# Designing a helical minibinder against a LytTr domain protein

The chemical problem at this site was to fit helices against a surface made mostly of strands and loops. Aromatic and aliphatic side chains lay among lysines and backbone polar groups, so a binder had to cover greasy patches without stranding charges or hydrogen-bonding partners. The target was a LytTr DNA-binding domain-containing protein from Spirosoma endophyticum, possibly just one domain of it. All structures and statements about binding here came from computation, not experiment.

Target sequence: MRKLKLSPKKLTAHQQAALVRLSSLDNYSYLHMNDGKAHLFPATLAQYESQLPTFIRIHRRHLINLDYVQEAVKTNSRQAHVTMLSGEKLPIAKRRITDVIPQLNLALSSRCWQTRQD

Starting minibinder, 91 residues: MKLFILALQQAFNEFKEDIKEAMKKGKSIKDVKEITKEYQSKIKENAEAYLEQKKKKGEDDEDEKKKFKIVLFFFLSAIFLFFLFLFKKNQ

Predicted structure:
């Protein structure tokens, strides 16, 4: 609708729905939108995380929107990743695997049940 | 430094687009001031983030400090130039 004018505290519901994931870079965040554009803002993922309750922190560098997740894969006890709907693969931090994988599987299962129930 | 410049360039491009749209719609000086204030706030936020990062790394990189001041002055001056341009157009 409008150009993205973001602060962590002022994201509208429309902007949140269009936001696919955030990535961290040197105390800045790239906000990756569903149109393929990325916007750079001088705020940390932690600052955005407090304002984005439907997003999940999978890595110190990655905060993702569950609505854009295709699958979560645990390769072994120390390695896991998320595949986004775009096909992009993002790592899940080793220390977060235990917490994150169940949350992703629950969210994906709920979404799958909704779409496959006839 | 690269991220600082990119973030300010992004903010300036958004500022230019918003000012051009406001001029196209015949918006008031109040609306133009609000657009300008928003982008000045973005410059401030970026500058604070840059300075915070430098505090963690120490403070004795004179080339980086000189570049920071030059970049900040450039983007502040560019905003004022567009504000003056807009004022001339509204006469």
């Amino acid at each position: 609708m409008r150009k993205l004018k973001l602060s962590p505290k002022k994201l509208t519901a429309h902007q949140q729905a269009a936001l696919v994931r955030l990535s961290s870079l040197d105390n800045y965040s790239y906000l990756h939108m569903n149109d393929g554009k990325a916007h750079l803002f001088p705020a940390t993922l932690a600052q955005y995380e407090s304002q984005l309750p439907t997003f999940i922190r999978i890595h110190r560098r990655h905060l993702i929107n569950l609505d854009y997740v295709q699958e979560a894969v645990k390769t072994n006890s120390r390695q896991a990743h998320v595949t986004m709907l775009s096909g992009e693969k993002l790592p899940i931090a080793k220390r977060r695997i235990t917490d994150v994988i169940p949350q992703l599987n629950l969210a994906l299962s709920s979404r799958c049940w909704q779409t496959r129930q006839d | 430094m690269k991220l600082f410049i990119l973030a300010l360039q992004q903010a300036f491009n958004e500022f230019k687009e918003d000012i051009k749209e406001a001029m196209k719609k015949g918006k008031s000086i109040k609306d133009v001031k609000e657009i300008t204030k928003e982008y000045q706030s973005k410059i401030k936020e970026n500058a604070e983030a840059y300075l915070e990062q430098k505090k963690k790394k120490g403070e004795d990189d004179e080339d980086e400090k000189k570049k920071f001041k030059i970049v900040l002055f450039f983007f502040l001056s560019a905003i004022f130039l567009f504000f003056l341009f807009l004022f001339k157009k509204n006469q």

In the starting model, the binder's first helix lay against target L25, D26, Y28, H39 and L40, its second touched target P42, and both reached target K5. A script chose the replacements. Each step was made on, and compared with, the template, meaning the best design up to then.

## Step 1: Q10G/E38G

Binder Q10 lay against target H39 and L40 and hydrogen-bonded to the L40 backbone, while binder E38 formed a salt bridge with target K5. Replacing both with glycine was expected to reduce affinity, and the template stood. The variant could not be placed reliably on the target. Glycine offers neither side-chain interaction and may also have loosened the helices.

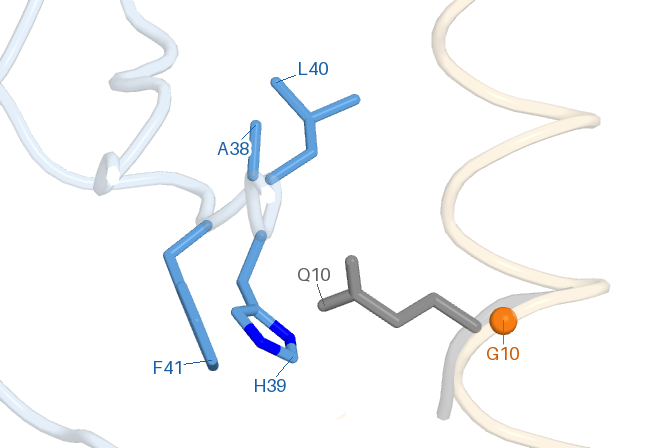
Q10G is overlaid on the earlier pose near target H39 and L40, with the old side chain gray, the new residue orange and target residues blue. Each close-up shows one of several predicted models, with close polar atoms joined by dashes; some don't hold up in repeat predictions, and the text doesn't count them.

## Step 2: F4D/L6N/D18E

In the first helix, binder F4 grazed target Y28, binder L6 grazed target Y30 and L40, and binder D18 paired with target K5. The three replacements gave a predicted loss and were dropped. No dependable pose emerged. D18E preserved the charge, so putting polar groups beside a hydrophobic patch was perhaps the costlier part.

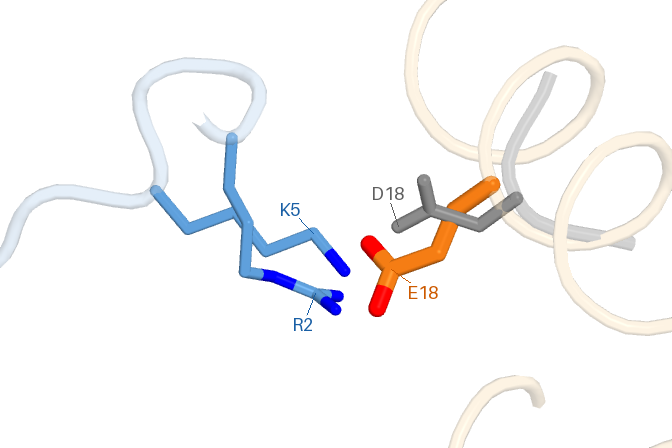
D18E is overlaid on the earlier pose beside target R2 and K5.

## Step 3: Q9M/Q10N

Binder Q9 had no lasting target contact, whereas its neighbor Q10 touched target H39 and L40. Predicted affinity increased greatly, and this variant became the template.

The binder shifted on the target. Its N10, an amide one carbon shorter than glutamine, now hydrogen-bonded to the backbone of target A38. In the second helix, E45 gained a hydrogen bond to the backbone of target L6, E45 and A49 settled against target F41, and N46 left target P42. Binder M9 made no steady contact. The shorter amide may have favored this new seating, although neither replacement was tested alone.

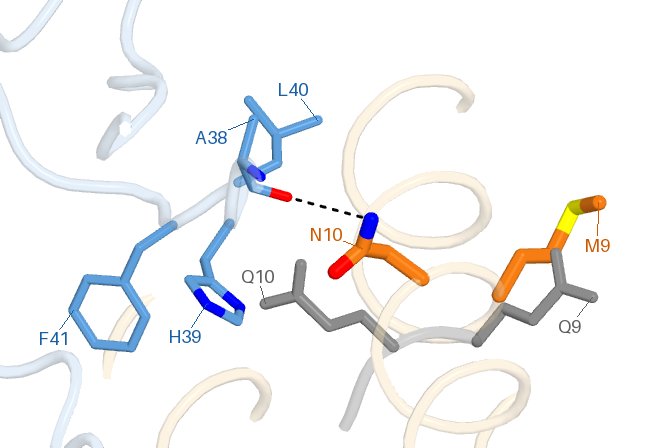
Q10N and Q9M are shown with target A38, H39, L40 and F41.

## Step 4: E45K/A49S

Binder E45 bonded to the backbone of target L6 and rested on target F41, and binder A49 sat against target F41 and P42. The pair was predicted to be very harmful and was discarded. With no reliable pose, the reason could only be inferred. Lysine cannot accept a backbone hydrogen bond and brought positive charge toward a lysine-rich segment, while serine added a hydroxyl to a nonpolar contact.

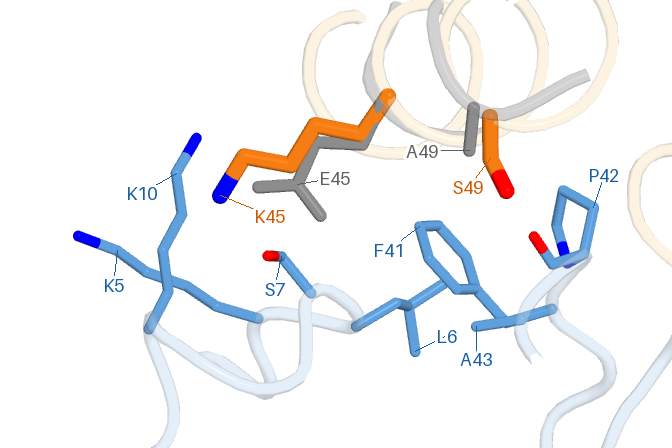
E45K and A49S are overlaid on the earlier pose near target K5, L6, F41 and P42.

## Step 5: N46H/A49Y/L76S

Binder N46 and A49 both touched target F41, with A49 also meeting P42. Binder L76, in the third helix, had no steady target contact. A large predicted loss left the template unchanged. The complex was not modelled with confidence. Two added rings may have crowded target F41, or losing the leucine may have weakened the binder's fold.

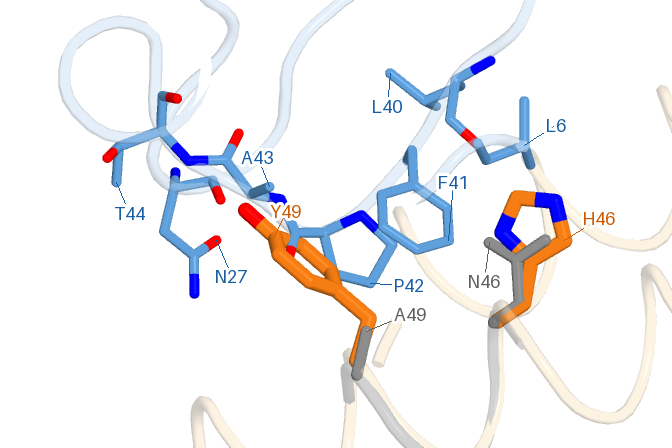
A49Y and N46H are overlaid on the earlier pose around target F41 and P42.

## Step 6: E38Y/Y50V

Binder E38 now lay against target K3, and binder Y50 brushed target Y28 and P42. These replacements were expected to reduce affinity sharply and were not kept. No convincing pose was found. Removing an acid near the target's basic N-terminus and shrinking a large side chain could each have contributed.

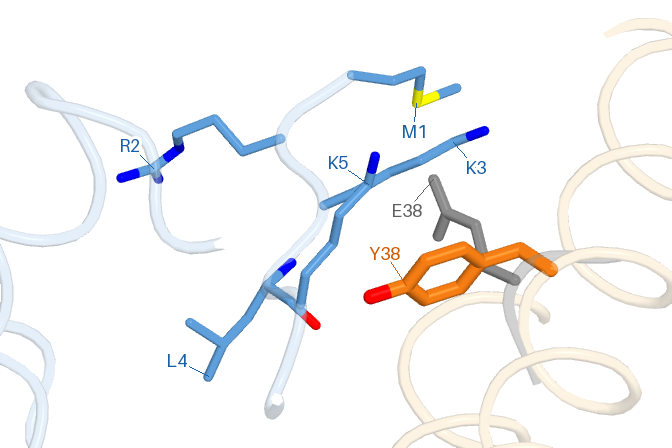
E38Y is overlaid on the earlier pose beside target M1 through K5.

## Step 7: E14S/K42I

Binder E14 hydrogen-bonded to target H39, and binder K42 made only glancing contact with target L4 and H39. Together the replacements were predicted to be helpful, and both entered the template.

Binder S14 rested against target K37, binder I42 lightly touched target L4 and L6, and binder A7 picked up contact with target Y28. Isoleucine plausibly suited the two leucines better than a charged lysine had, but its share could not be separated from the serine's.

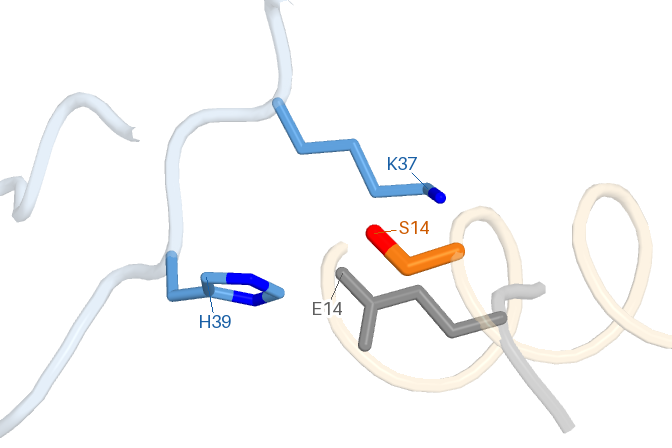
E14S is shown with target K37 and H39.

## Step 8: S14Y/I19Q/D31E

Of these binder residues, only S14 had a steady target contact, with K37. The step brought a predicted gain, and all three replacements were carried forward.

Binder Y14 lay against target K37 and A38 and hydrogen-bonded to the A38 backbone. Tyrosine can cover a lysine's hydrocarbon stem with its ring while offering a hydroxyl to a strand. That was a likely explanation, though binder Q19 and E31, still without steady contacts, could have acted through the fold.

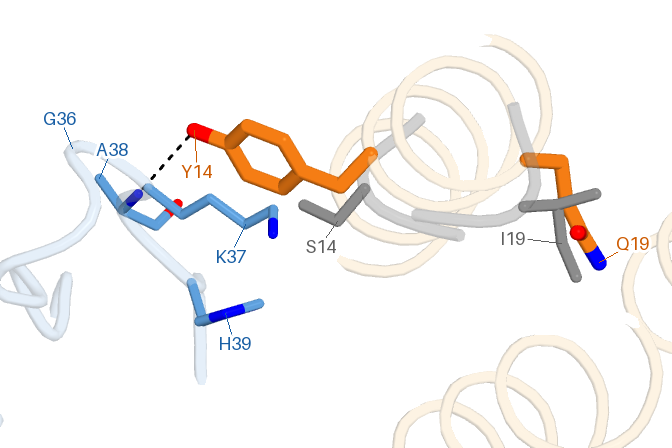
S14Y and I19Q are shown with target G36 through H39.

## Step 9: Y14F/E48A/A49L

Binder Y14 engaged target K37 and A38, E48 skimmed target K10, and A49 sat on target F41 and P42. Predicted affinity decreased, so the template stayed.

Binder F14 added target H39 to its contacts but lacked the backbone hydrogen bond, and A48 made no steady contact. Binder L49 extended to target P8, I42 met target F41, and N46 bonded to the target L40 backbone, while E45 stopped packing on target L6. The added contacts apparently did not repay the missing hydroxyl or the rearranged second helix.

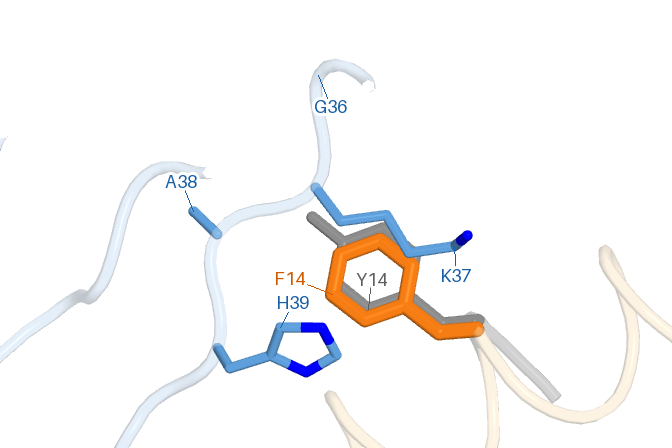
Y14F is shown with target K37, A38 and H39.

## Step 10: Y14E/F15Y

Binder Y14 covered target K37 and A38, while binder F15 had no persistent target contact. The result was a large predicted loss, and neither replacement was retained. Binder E14 still touched target K37 and bonded to H39, but gave up A38, and Y15 gained no steady contact. A glutamate seemed a poor substitute for the ring, even beside a lysine, although F15Y may also have mattered.

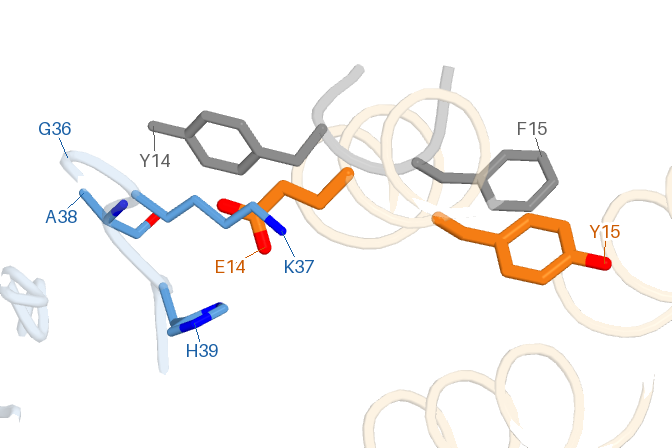
Y14E and F15Y are shown with target G36 through H39.

## Step 11: L6M/A7L/D18E

Binder L6 and A7 shared target L40, A7 also touched target Y28, and binder D18 now formed its salt bridge with target K37. Despite preserving each residue's chemical class, the set was predicted to be very harmful and was dropped. The pose became uncertain. Leucine may have been too large for the space that alanine occupied.

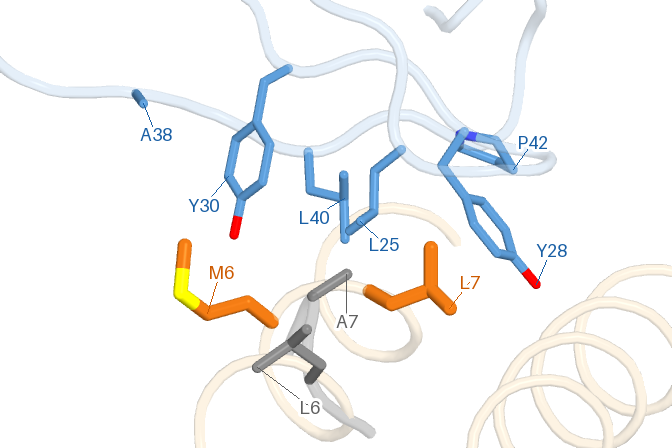
A7L and L6M are shown with target L25, Y28, Y30 and L40.

## Step 12: L6K/Y14L/E38N

Binder L6 touched target L40, Y14 held target K37 and A38, and E38 only grazed target L4. The combination was predicted to be harmless but no better, so the template remained.

Binder K6 lay against target L25 and L40, presumably through its hydrocarbon stem, and L14 touched target K37 and H39. Binder N38 bonded to the target L4 backbone, E21 paired with target K37, and E45 reached target S7. These additions may have offset the lost tyrosine hydrogen bond, which was not indispensable in this model.

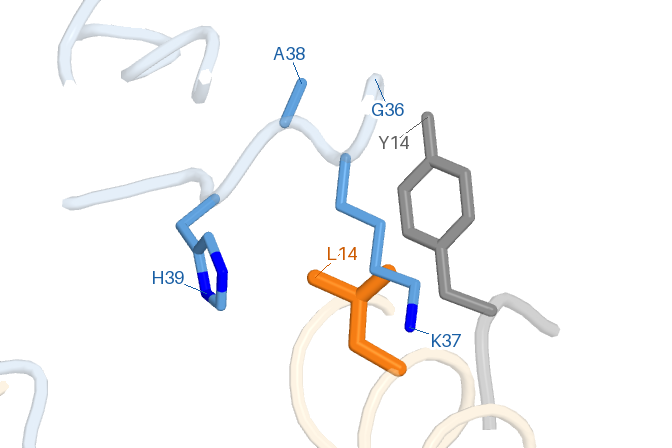
Y14L is shown with target K37, A38 and H39.

## Step 13: E34Y/E48Y

Binder E34 rested on target M1, and binder E48 lightly touched target K10. Predicted affinity decreased steeply, and both tyrosines were rejected. Neither found a steady partner. Binder N46 gained a bond to the target L40 backbone, but E45 lost its contacts with target K5 and L6, including the L6 backbone hydrogen bond. The two acids may have helped hold this basic segment alongside the helix.

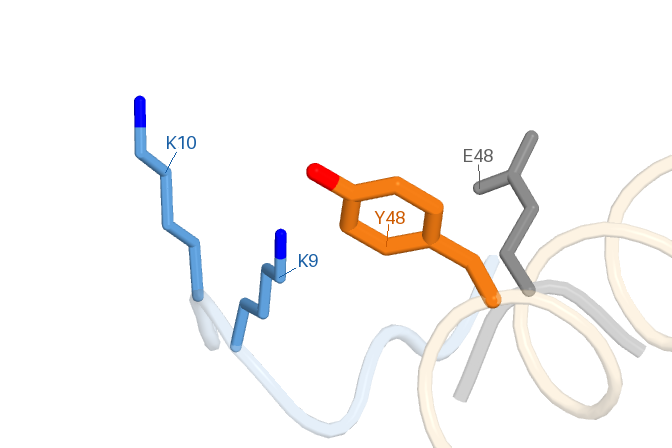
E48Y is shown with target K9 and K10.

## Step 14: L6M/A49R/Q53T

Binder L6 touched target L40, and A49 touched target F41 and P42. Binder Q53 lay on target P42 and hydrogen-bonded to the N27 side chain and the backbones of N27 and P42. The replacements were expected to reduce affinity greatly and were set aside. No trustworthy pose resulted. Arginine may have overfilled a close contact, and threonine was probably too short to reproduce the glutamine's bonds.

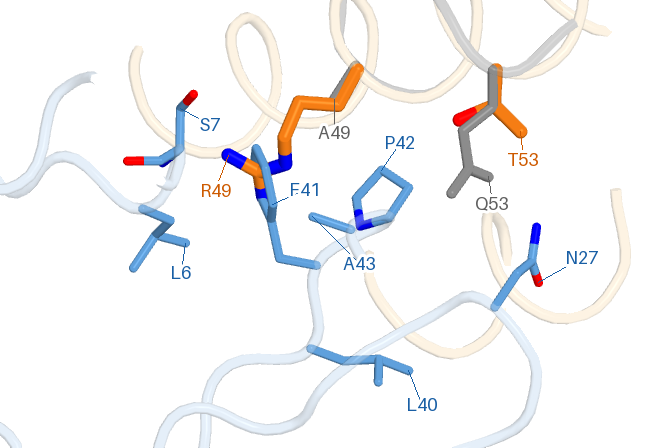
A49R and Q53T are overlaid on the earlier pose near target N27, F41 and P42.

## Step 15: Y14D/D18Y/E38Y

Binder Y14 and D18 both engaged target K37, by packing and charge pairing respectively, while binder E38 brushed target L4. The template survived, as the trio gave a large predicted loss. The variant had no well-defined placement. Swapping ring and acid between positions 14 and 18 probably disrupted both ways of holding K37, with the part played by E38Y unresolved.

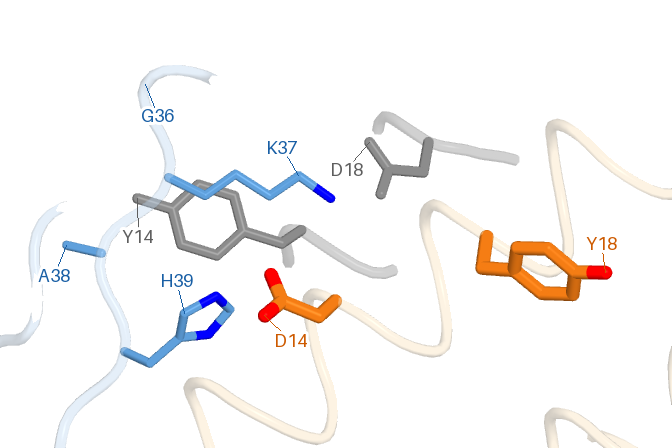
Y14D and D18Y are shown with target K37, A38 and H39.

## Step 16: N10F/A49Y

Binder N10 bonded to the target A38 backbone, and binder A49 fitted against target F41 and P42. The two aromatic replacements were predicted to be strongly harmful and were not adopted.

The pose moved. Binder F10 lay on target Y30 and L40, while Y49 left target F41 to touch N27, Y28, P42 and A43 and bond to the N27 backbone. Binder Y14 met target H39, I42 met target L6, and E17 replaced D18 as the partner of target K37. Binder E45 lost target K5 and its bond to the L6 backbone. The rings seemed to find room only at the expense of the backbone bonds from positions 10 and 45.

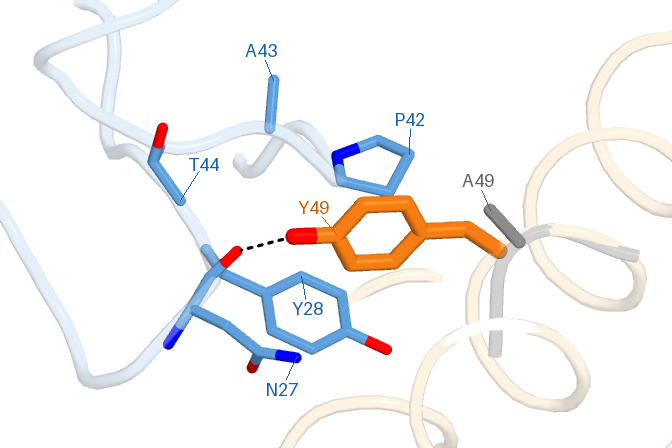
A49Y is shown with target N27, Y28, P42 and A43, the old binder overlaid on the new pose.

## Step 17: D18W/E38Y/N46M

Binder D18 paired with target K37, E38 skimmed target L4, and N46 lay on target F41. Predicted affinity decreased markedly, leaving the template in place. The model gave no reliable arrangement. Losing two acids, one of them in a salt bridge, plausibly hurt against this lysine-rich surface.

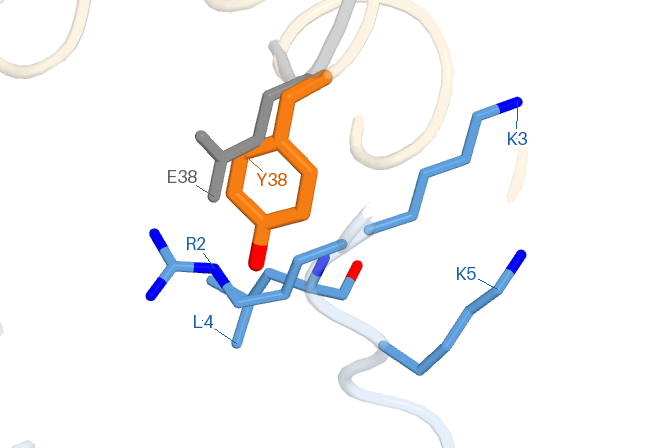
E38Y is overlaid on the earlier pose beside target R2 through K5.

## Step 18: N10Q/Y14E/Q53H

Binder N10 and Y14 both bonded to the target A38 backbone, and binder Q53 linked target N27 and P42. This set produced a large predicted loss and was discarded. No pose could be assigned with confidence. Positions 10 and 14 had reverted to their starting residues, and histidine was unlikely to match the glutamine's bonding, so both helices may have lost their hold.

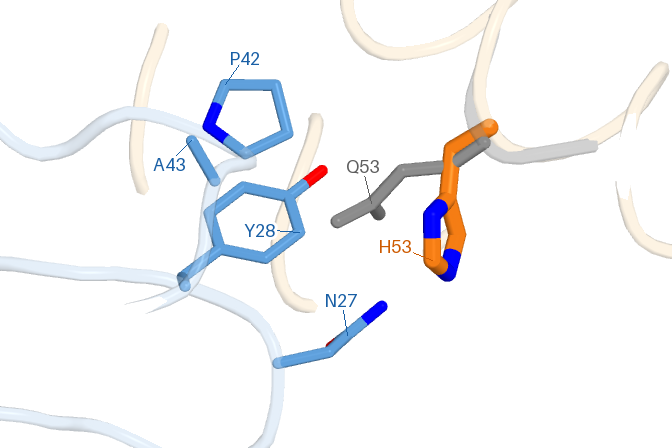
Q53H is overlaid on the earlier pose near target N27, Y28, P42 and A43.

## The best design and what the target wanted

The best design came from step 8 and differed from the start by Q9M/Q10N/E14Y/I19Q/D31E/K42I. Its predicted affinity was far higher, and its interface was modelled with confidence.

Final sequence: MKLFILALMNAFNYFKEDQKEAMKKGKSIKEVKEITKEYQSIIKENAEAYLEQKKKKGEDDEDEKKKFKIVLFFFLSAIFLFFLFLFKKNQ

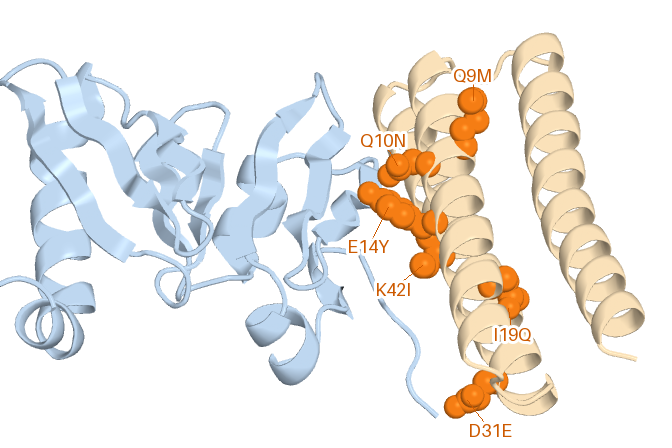
The final complex is shown with the target pale blue, the binder pale orange and side chains differing from the start as orange spheres.

Because every step combined replacements, the preferences at single positions remained inferences. On the binder's first helix, the predictions favored nonpolar packing from L3, L6 and A7 across target L25, Y28 and L40, with position 7 kept small and the F4 backbone bonded to target Y28. They favored a short amide at 10 and tyrosine at 14 for the target A38 backbone, and an acid at 18 for target K37. Lysine at 6 and leucine at 14 were tolerated together with asparagine at 38.

On the second helix, the predictions favored isoleucine at 42 against target L4, and glutamate at 45 bonding to the backbone of target L6 and S7. Binder N46 and a small A49 covered target F41, while glutamine at 53 bridged target N27 and P42.

The predictions argued against bulk at binder positions 7, 10 and 49, acids at 14, and tyrosines in place of the acids at 18, 34, 38 and 48. Overall, they favored close-fitting side chains and hydrogen bonds to the target's backbone over simply adding hydrophobic contact.